The target is a DUF6894 domain-containing protein from Sphingomonadales.

Target sequence: MADTYPPRSYYFHVRNGQGLIRDEEGQMVSPDKSIRQIAIEGARSVMAADVLEGFLDLSGQIEVDDDRHATILTVRFDEAIVMK

Starting antibody Fv (heavy chain H: and light chain L:, each numbered sequentially; target residues carry no prefix): VH: EVKLHQSGAELVNPGASVKISCKAPGYTLKSVFTEWVKQRPGHGLEWIGEILPETGYTNYNEKFKDKATFTADTSSNTAYMQLSSLTSDDSAVYYCAKDDFFYWGQGTTVTVSS VL: DIELTQSPSSMYASLGERVTITCKASQDIGNYLNWFQQKPGKSPKTLIYHASNLADGVPSRFSGSGSGQDYSLIISSLEFEDMGIYYCLQHKSSPLTFGGGTKLELK

Predicted structure:
């Protein structure tokens, strides 16, 4: 990839039992990176923090918006992990 | 220079459908929209819509929502646009573009016979 | 829908001349504006992205300026190879829209 075209911004909002927690800053994502994988990792990070506080709410999800504010992907917390 | 490869010219009867392909080179792009654009002689450029192949998200210009259908095959880095119920107004050059229009295909000429 | 009005629709210019093409949006598009050049029989080519950034491999005689609703493409010293049709595109909001184009011909 020889081009220097800038990465596009995406916003990784968290929806859970407390409502919608908006990602106001956003994150620039290079074309060679997976938006889905970033959302999965975000879901896992939220769940890990919740577990440290003594709870886990698998009904939550990451809602990814593009820079035109359209939701282009939703990743549920129960999709981001394997229950064993 | 990265170029997208589109399928060849189509000559079709009114009422038929065509499916145009748009293949990225062997390099895999993941979080990149594929945009579709129509150009008729003397009519500038019209945005048809877009697909994000990784997620399957589609967004159609309302003008084309009953005309165009987008699909993609991420394993082959190929996006597709199907145009249905073709009329003479659909005769045009159709382009695909990626990465905020930084990469363009060579265009696919569709000619709808009378 | 955001309309883009390009001016002029066509023009003649001499080699070495400074050329300015304008693109006016019907509402603020926050610098989400790209400029393209299309030569006969060819695909459009990106010249300027995000209003003022020069794409790789584009000659430095091309520049973009503007903000809000008013944008310009500038060719500081026209070359023969610059003949063609120039388009602006807004990608601030859906549907994405192009300007009507500006045909640039040698005088």

Every structure and outcome below comes from computational prediction, and none has been measured in an assay.

## Mutant 1: L:Tyr32Phe

L:Tyr32Phe, in CDR-L1, is predicted to be tolerated. The tyrosine only grazes Asp67 in a target loop, and phenylalanine does the same, so the hydroxyl appears to add little. The starting design remains the baseline.

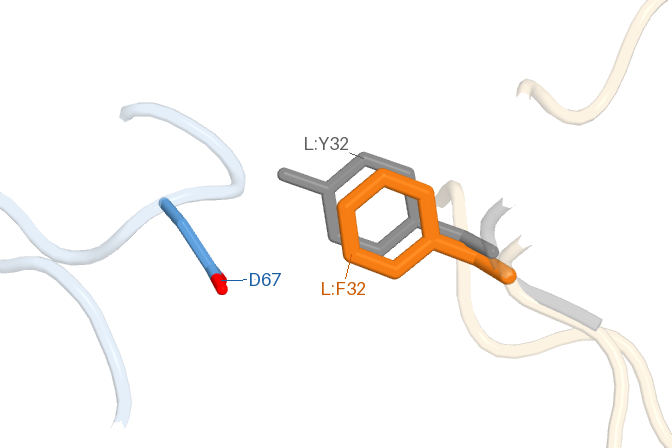
L:Tyr32Phe near Asp67, with the old side chain in gray, the new one in orange and target residues in blue. Only one of the repeated predictions is pictured each time, with dashes for its possible hydrogen bonds; the text follows the consensus of the predictions, so the two can differ.

## Mutant 2: H:Tyr103Phe

The calculation is indifferent to H:Tyr103Phe in CDR-H3. The tyrosine has no lasting contact with the target, whereas phenylalanine rests against Asp3 and Tyr5. Elsewhere, L:Asp56 leaves Thr4, and H:Glu50 moves away from the like charge of Asp66. These shifts may cancel, and the change is not kept.

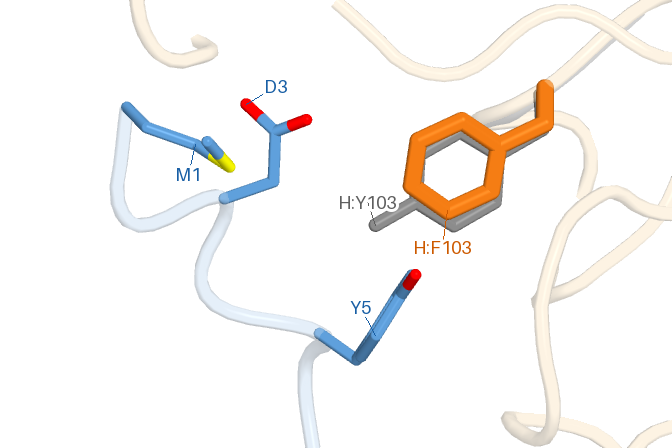
H:Tyr103Phe with target Met1, Asp3 and Tyr5.

## Mutant 3: H:Asp100Gly

H:Asp100Gly is predicted to impair binding. This CDR-H3 aspartate forms a salt bridge with Arg8 on a target strand, and glycine offers nothing in its place. L:Asp56 also loses Thr4, and L:Leu96 loses Arg68. Removing the side chain altogether probably costs contact and loosens the loop. The baseline stands.

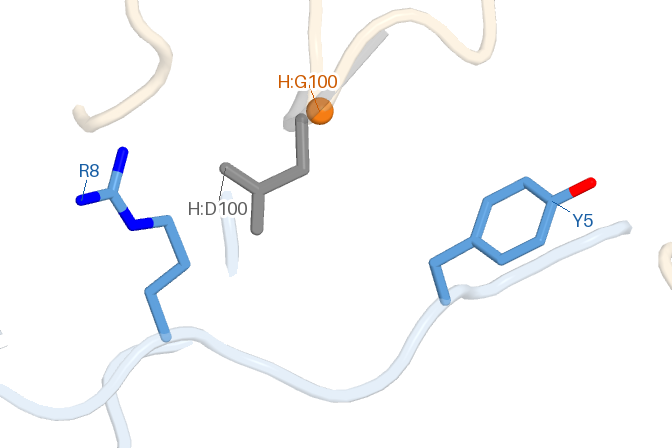
H:Asp100Gly with target Tyr5 and Arg8.

## Mutant 4: H:Phe33Asp

H:Phe33Asp, in CDR-H1, is predicted to be severely damaging. The baseline's ring lies against Arg8 and Tyr10, but the mutant cannot be placed reliably on the target. Aspartate might in principle pair with Arg8, yet it gives up a broad, flat surface and brings a negative charge toward Asp66. It is discarded.

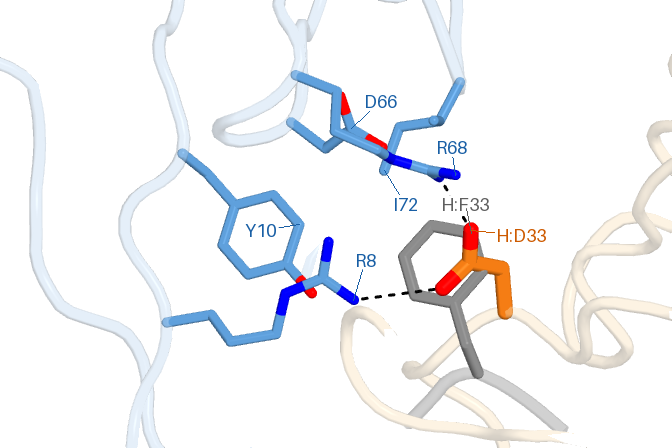
H:Phe33Asp with target Arg8, Tyr10, Asp66, Arg68 and Ile72.

## Mutant 5: H:Phe33Ile

H:Phe33Ile is strongly disfavored by the calculation. Again no dependable binding mode emerges, although this side chain is nonpolar. Hydrophobicity alone seems insufficient, as branched isoleucine probably cannot match the reach and flat face that the ring presents to Arg8 and Tyr10. The baseline keeps phenylalanine.

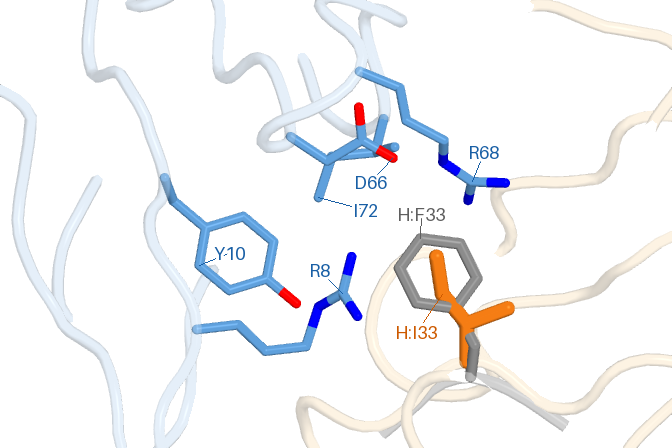
H:Phe33Ile with target Arg8, Tyr10, Asp66, Arg68 and Ile72.

## Mutant 6: H:Thr55Ser, H:Asp100Thr, L:Tyr32Gly, L:Ser94Pro

Together, H:Thr55Ser, H:Asp100Thr, L:Tyr32Gly and L:Ser94Pro are predicted to be tolerated. In CDR-H2, H:Ser55 preserves threonine's hydrogen bond to the Ile72 backbone and its contact with Leu73. H:Thr100 gives up the salt bridge and only brushes Arg8, while L:Gly32 drops the faint contact with Asp67.

In CDR-L3, L:Pro94 meets Arg68 more fully than serine does, but L:Leu96 loses that arginine. Gains could be masking losses within the set, and none of it is carried forward.

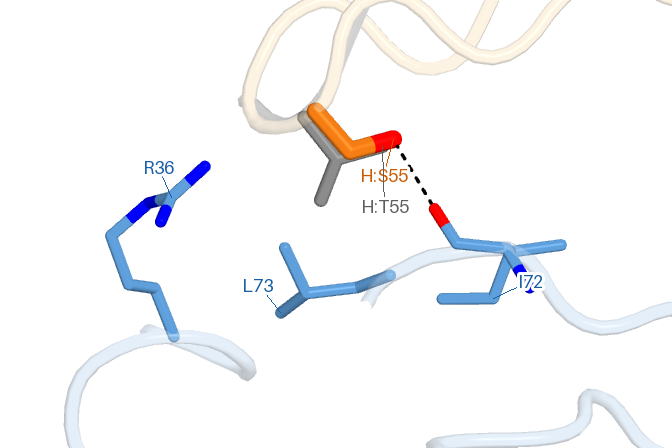
H:Thr55Ser with target Arg36, Ile72 and Leu73.

## Mutant 7: H:Ser31Ala, H:Phe33Tyr, L:Asn34Ile, L:Ser93Asp

The combination of H:Ser31Ala, H:Phe33Tyr, L:Asn34Ile and L:Ser93Asp is predicted to be advantageous. H:Tyr33 keeps a ring against Arg8 and trades the Tyr10 contact for contact and a hydrogen bond with Asp66. H:Ala31, in CDR-H1, loses serine's hydrogen bonds to the backbone of Ser30 and Lys33, but retains the backbone bond with Pro31 and the contact with Ile35.

Light-chain position 34 stays clear of the target, and position 93 skims Arg68 before and after. The bond to Asp66 is a plausible contributor, though this mutant cannot apportion credit. All four changes enter the baseline.

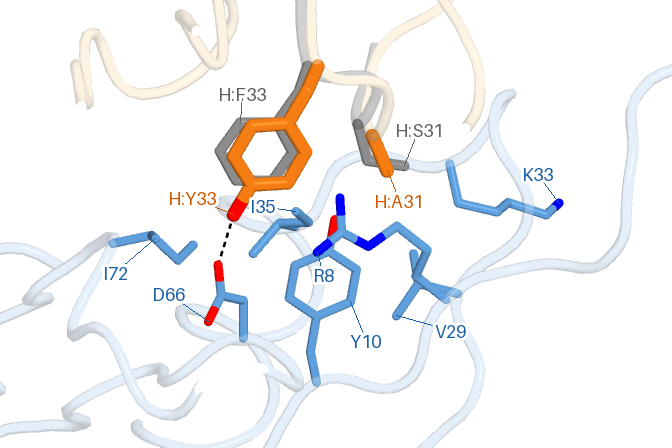
H:Ser31Ala and H:Phe33Tyr with target Arg8, Tyr10, Val29, Lys33, Ile35, Asp66 and Ile72.

## Mutant 8: H:Ala31Phe

H:Ala31Phe is predicted to be neutral. Phenylalanine lies along the target loop from Asp32 to Ser34, replacing alanine's links to Pro31 and Ile35. Its neighbor H:Lys30 loses its own backbone bond with Pro31 and its contacts with Lys33 and Ser34. The ring seems merely to exchange one set of interactions for another, so alanine stays.

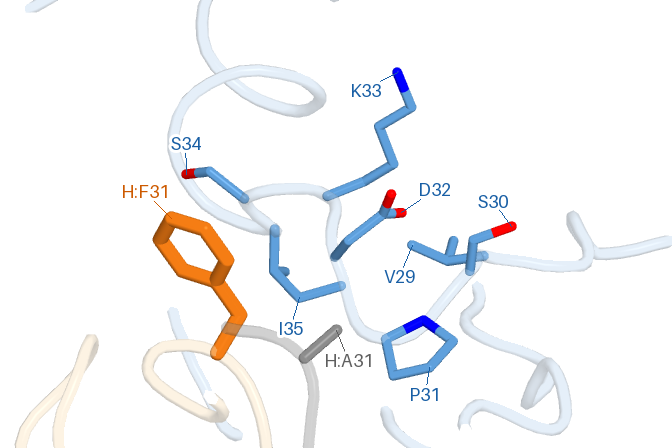
H:Ala31Phe with target residues Val29 through Ile35.

## Mutant 9: H:Asp100Thr

On its own, H:Asp100Thr is predicted to improve binding. The salt bridge with Arg8 disappears, and threonine settles against Tyr5 instead. The charge is evidently dispensable in this baseline, so glycine's earlier penalty may reflect the absence of any side chain. Threonine offers a methyl group for packing and should restrain the backbone more. This mutant becomes the baseline.

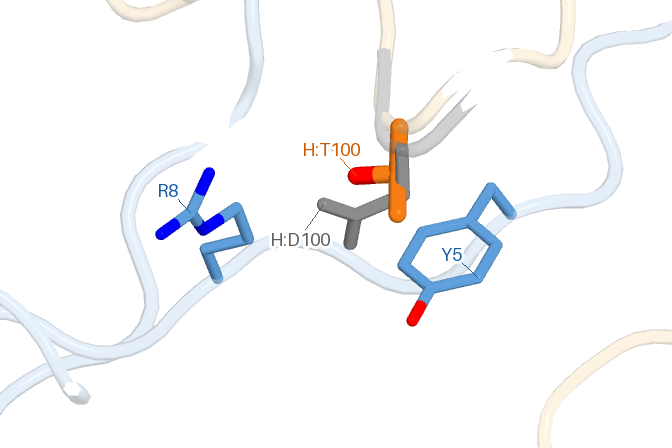
H:Asp100Thr with target Tyr5 and Arg8.

## Mutant 10: H:Tyr33Phe

The reversion H:Tyr33Phe is disfavored by the calculation. The ring still meets Arg8, but both the contact and the hydrogen bond with Asp66 are gone. Because only the hydroxyl differs, this comparison supports a real role for it in the model and suggests that it contributed to mutant 7. Tyrosine is retained.

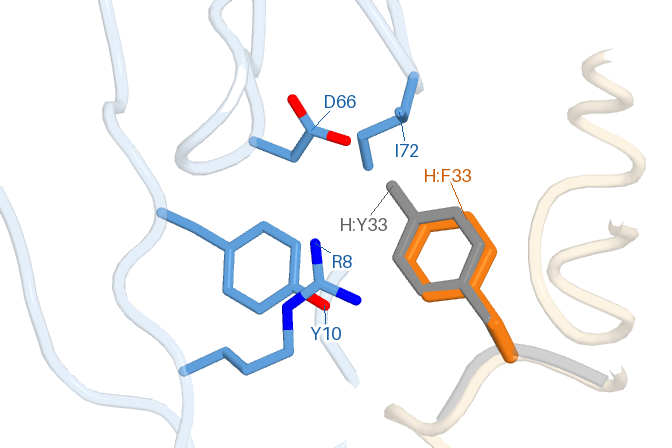
H:Tyr33Phe with target Arg8, Tyr10, Asp66 and Ile72.

## Mutant 11: H:Leu29Pro, H:Leu52Val, H:Tyr57Trp, H:Asp99Glu

H:Leu29Pro, H:Leu52Val, H:Tyr57Trp and H:Asp99Glu are jointly predicted to be highly damaging. Three positions keep their partners: H:Val52 touches Ile72, H:Trp57 touches Ala70 and Ile72, and H:Glu99 touches Tyr5.

The visible disruption is in CDR-H1. H:Pro29 meets Tyr5, whereas leucine grazes Pro31. H:Ala31 loses its backbone bond with Pro31 and its contact with Ile35, and H:Val32 shifts from Pro31 to Ile35. Proline may distort the loop, but no single change can be blamed. The set is dropped.

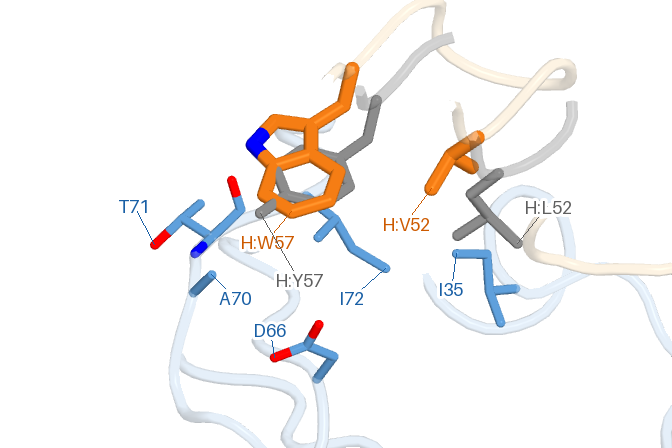
H:Tyr57Trp and H:Leu52Val with target Ile35, Asp66, Ala70, Thr71 and Ile72.

## Mutant 12: H:Tyr27Met

H:Tyr27Met, in CDR-H1, is predicted to be tolerated. Although the tyrosine touches Met1 in the starting design, it has no persistent partner in the current baseline, and methionine finds none either. The position appears peripheral, and the baseline is unchanged.

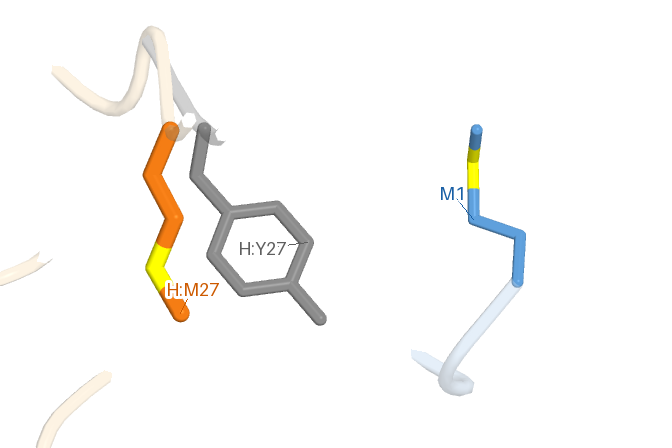
H:Tyr27Met near target Met1.

## Mutant 13: H:Leu52Phe

The calculation favors H:Leu52Phe in CDR-H2. Leucine reaches only Ile72, while phenylalanine also reaches Tyr10 and the helix residue Ile35. The larger ring probably fills this hydrophobic patch more completely.

Around it, the H:Ala31 backbone gains a hydrogen bond to Tyr10, H:Thr100 gains one to Arg8, and H:Asp99 meets Pro31, although H:Tyr33 loses its contact with Arg8. The change joins the baseline.

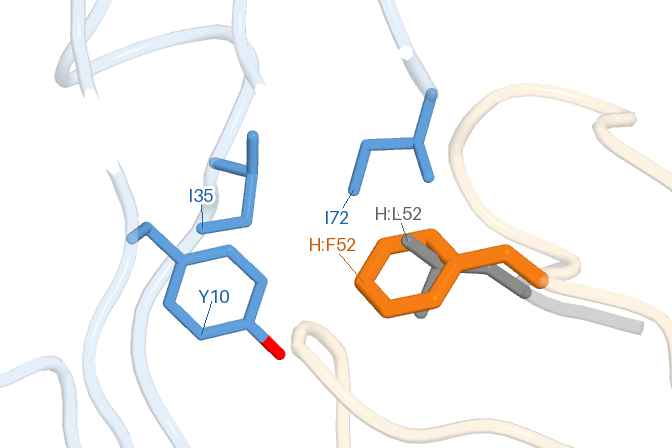
H:Leu52Phe with target Tyr10, Ile35 and Ile72.

## Mutant 14: L:Ser94Phe

L:Ser94Phe is predicted to be damaging. Phenylalanine makes fuller contact with Arg68 than serine does, and H:Tyr33 also picks up that arginine. However, L:Leu96 loses it, and both H:Leu29 and H:Asp99 lose Pro31. A bulky ring here may nudge the antibody away from contacts that matter more. Serine stays.

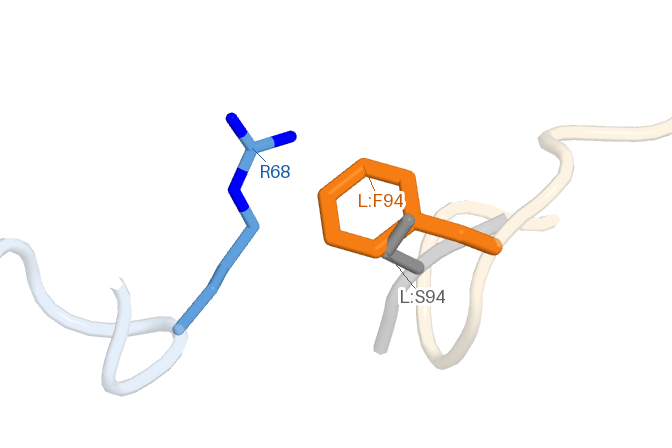
L:Ser94Phe with target Arg68.

## Mutant 15: H:Tyr33Arg, H:Phe102Gln, L:Tyr32Asp, L:Asp56Tyr

As a group, H:Tyr33Arg, H:Phe102Gln, L:Tyr32Asp and L:Asp56Tyr are predicted to impair binding greatly. H:Arg33 replaces the hydrogen bond to Asp66 with a salt bridge, but also lies against the like-charged Arg68. In CDR-H3, H:Gln102 gives up the ring's contacts with Thr4 and Tyr5 and only brushes Arg8. L:Asp32 loses the slight contact with Asp67, and L:Tyr56, in CDR-L2, loses the contact with Asp3 along with its charge repulsion.

The antibody shifts on the target, with H:Leu29 moving from Pro31 to Tyr5 and H:Lys30 leaving Lys33 and Ser34. The individual effects cannot be separated, and the baseline stands.

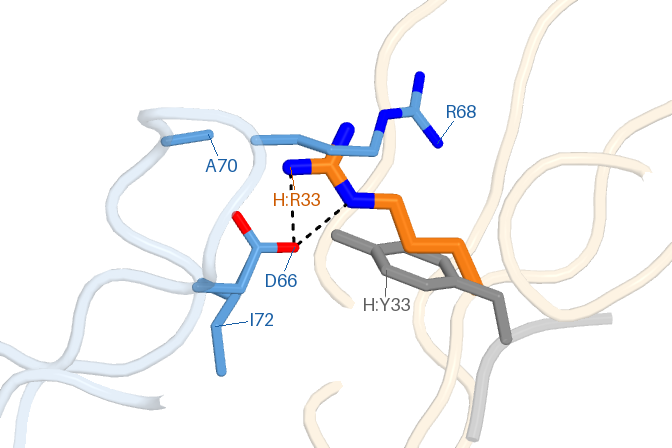
H:Tyr33Arg with target Asp66, Arg68, Ala70 and Ile72.

## Mutant 16: H:Tyr33Phe

With H:Phe52 now present, H:Tyr33Phe is again predicted to impair binding. Phenylalanine touches Asp66 but cannot hydrogen bond to it, and H:Glu50 comes unfavorably close to that carboxylate. H:Leu29 loses Pro31, while H:Asp99 loses Thr4 and its bond to the Tyr5 backbone. The hydroxyl appears useful in both backgrounds and is kept.

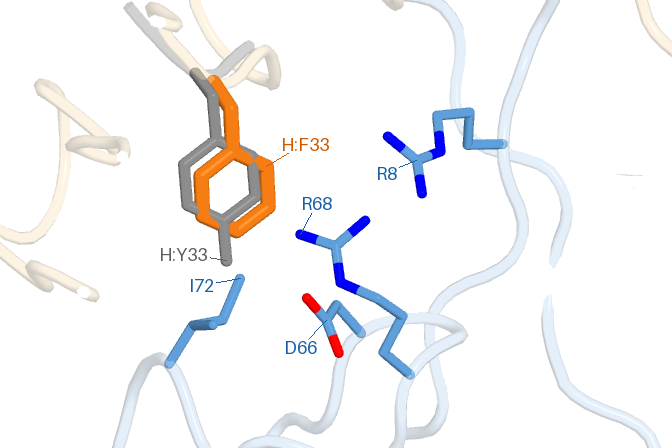
H:Tyr33Phe with target Arg8, Asp66, Arg68 and Ile72.

## Mutant 17: H:Phe102Val

H:Phe102Val is disfavored by the calculation. Phenylalanine spans Thr4 and Tyr5, whereas valine reaches only Tyr5, and H:Asp99 loses its packing against that tyrosine. The smaller side chain probably covers too little of the target's N-terminal loop. The change is not adopted.

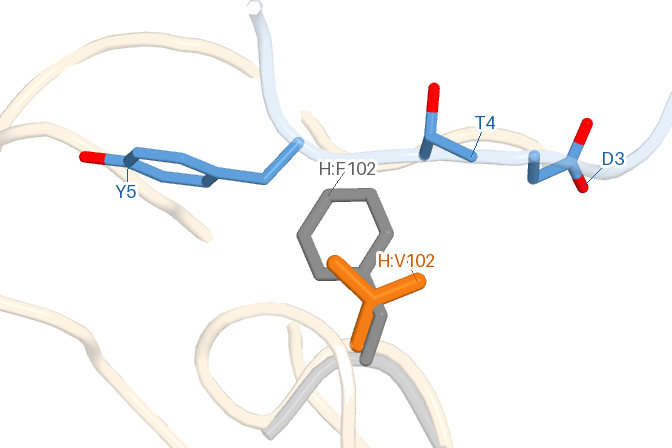
H:Phe102Val with target Asp3, Thr4 and Tyr5.

## Mutant 18: H:Tyr57Thr

H:Tyr57Thr, in CDR-H2, is predicted to be very damaging. The tyrosine covers Ala70 and Ile72, and with threonine the prediction no longer settles on a trustworthy complex. There are no new contacts to interpret, but the short side chain probably cannot cover this nonpolar surface. The baseline keeps tyrosine.

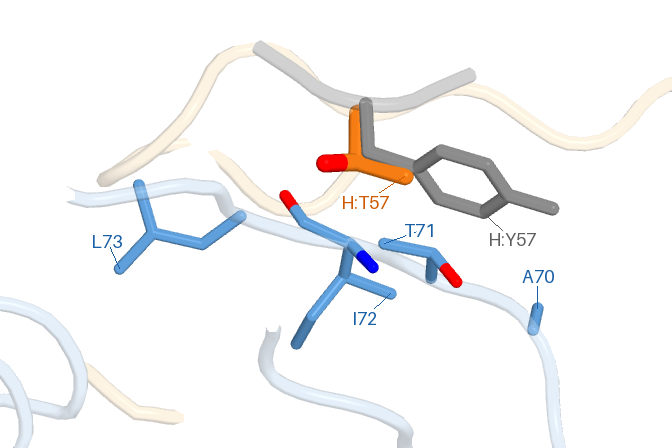
H:Tyr57Thr, laid onto the baseline's pose, with target Ala70, Thr71, Ile72 and Leu73.

## The final design

The best design is mutant 13, which carries H:Ser31Ala, H:Phe33Tyr, H:Leu52Phe, H:Asp100Thr, L:Asn34Ile and L:Ser93Asp. The calculation favors it by a wide margin over the start and models its interface with confidence.

Final sequence: VH: EVKLHQSGAELVNPGASVKISCKAPGYTLKAVYTEWVKQRPGHGLEWIGEIFPETGYTNYNEKFKDKATFTADTSSNTAYMQLSSLTSDDSAVYYCAKDTFFYWGQGTTVTVSS VL: DIELTQSPSSMYASLGERVTITCKASQDIGNYLIWFQQKPGKSPKTLIYHASNLADGVPSRFSGSGSGQDYSLIISSLEFEDMGIYYCLQHKDSPLTFGGGTKLELK

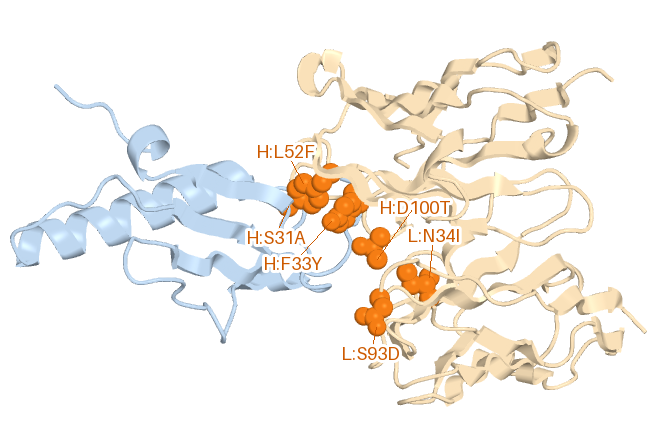
The final complex, with the target in pale blue, the binder in pale orange and side chains that differ from the start as orange spheres.

## What the predictions favor against this target

The predictions favor an interface carried mainly by the heavy chain, with aromatic side chains at four positions. H:Tyr33 supplies a ring and a hydroxyl for Asp66. H:Phe52 fills the patch formed by Tyr10, Ile35 and Ile72, H:Tyr57 covers Ala70 and Ile72, and H:Phe102 lies over Thr4 and Tyr5. At H:100, a small, neutral threonine that touches Tyr5 and hydrogen bonds to Arg8 is preferred to a salt-bridging aspartate.

Polar contacts support these positions. The backbone of H:Lys30 and H:Ala31 bonds to the loop around Pro31, H:Glu54 bonds to Ser34 and the start of the helix, H:Thr55 bonds to the Ile72 backbone, and H:Glu50 pairs with Arg68. They are present in the final model, although their individual worth is not established. H:27 and L:32 appear permissive, and H:31 and H:103 each accept phenylalanine without gain.

The calculation argues against losing the ring or hydroxyl at H:33, small replacements at H:57 or H:102, glycine at H:100 and a bulky ring at L:94. Proline at H:29 and arginine at H:33 are also suspect, though each appears only alongside other changes. An added contact is no guarantee of better predicted binding, particularly when it comes at the expense of the heavy chain's hold around Pro31.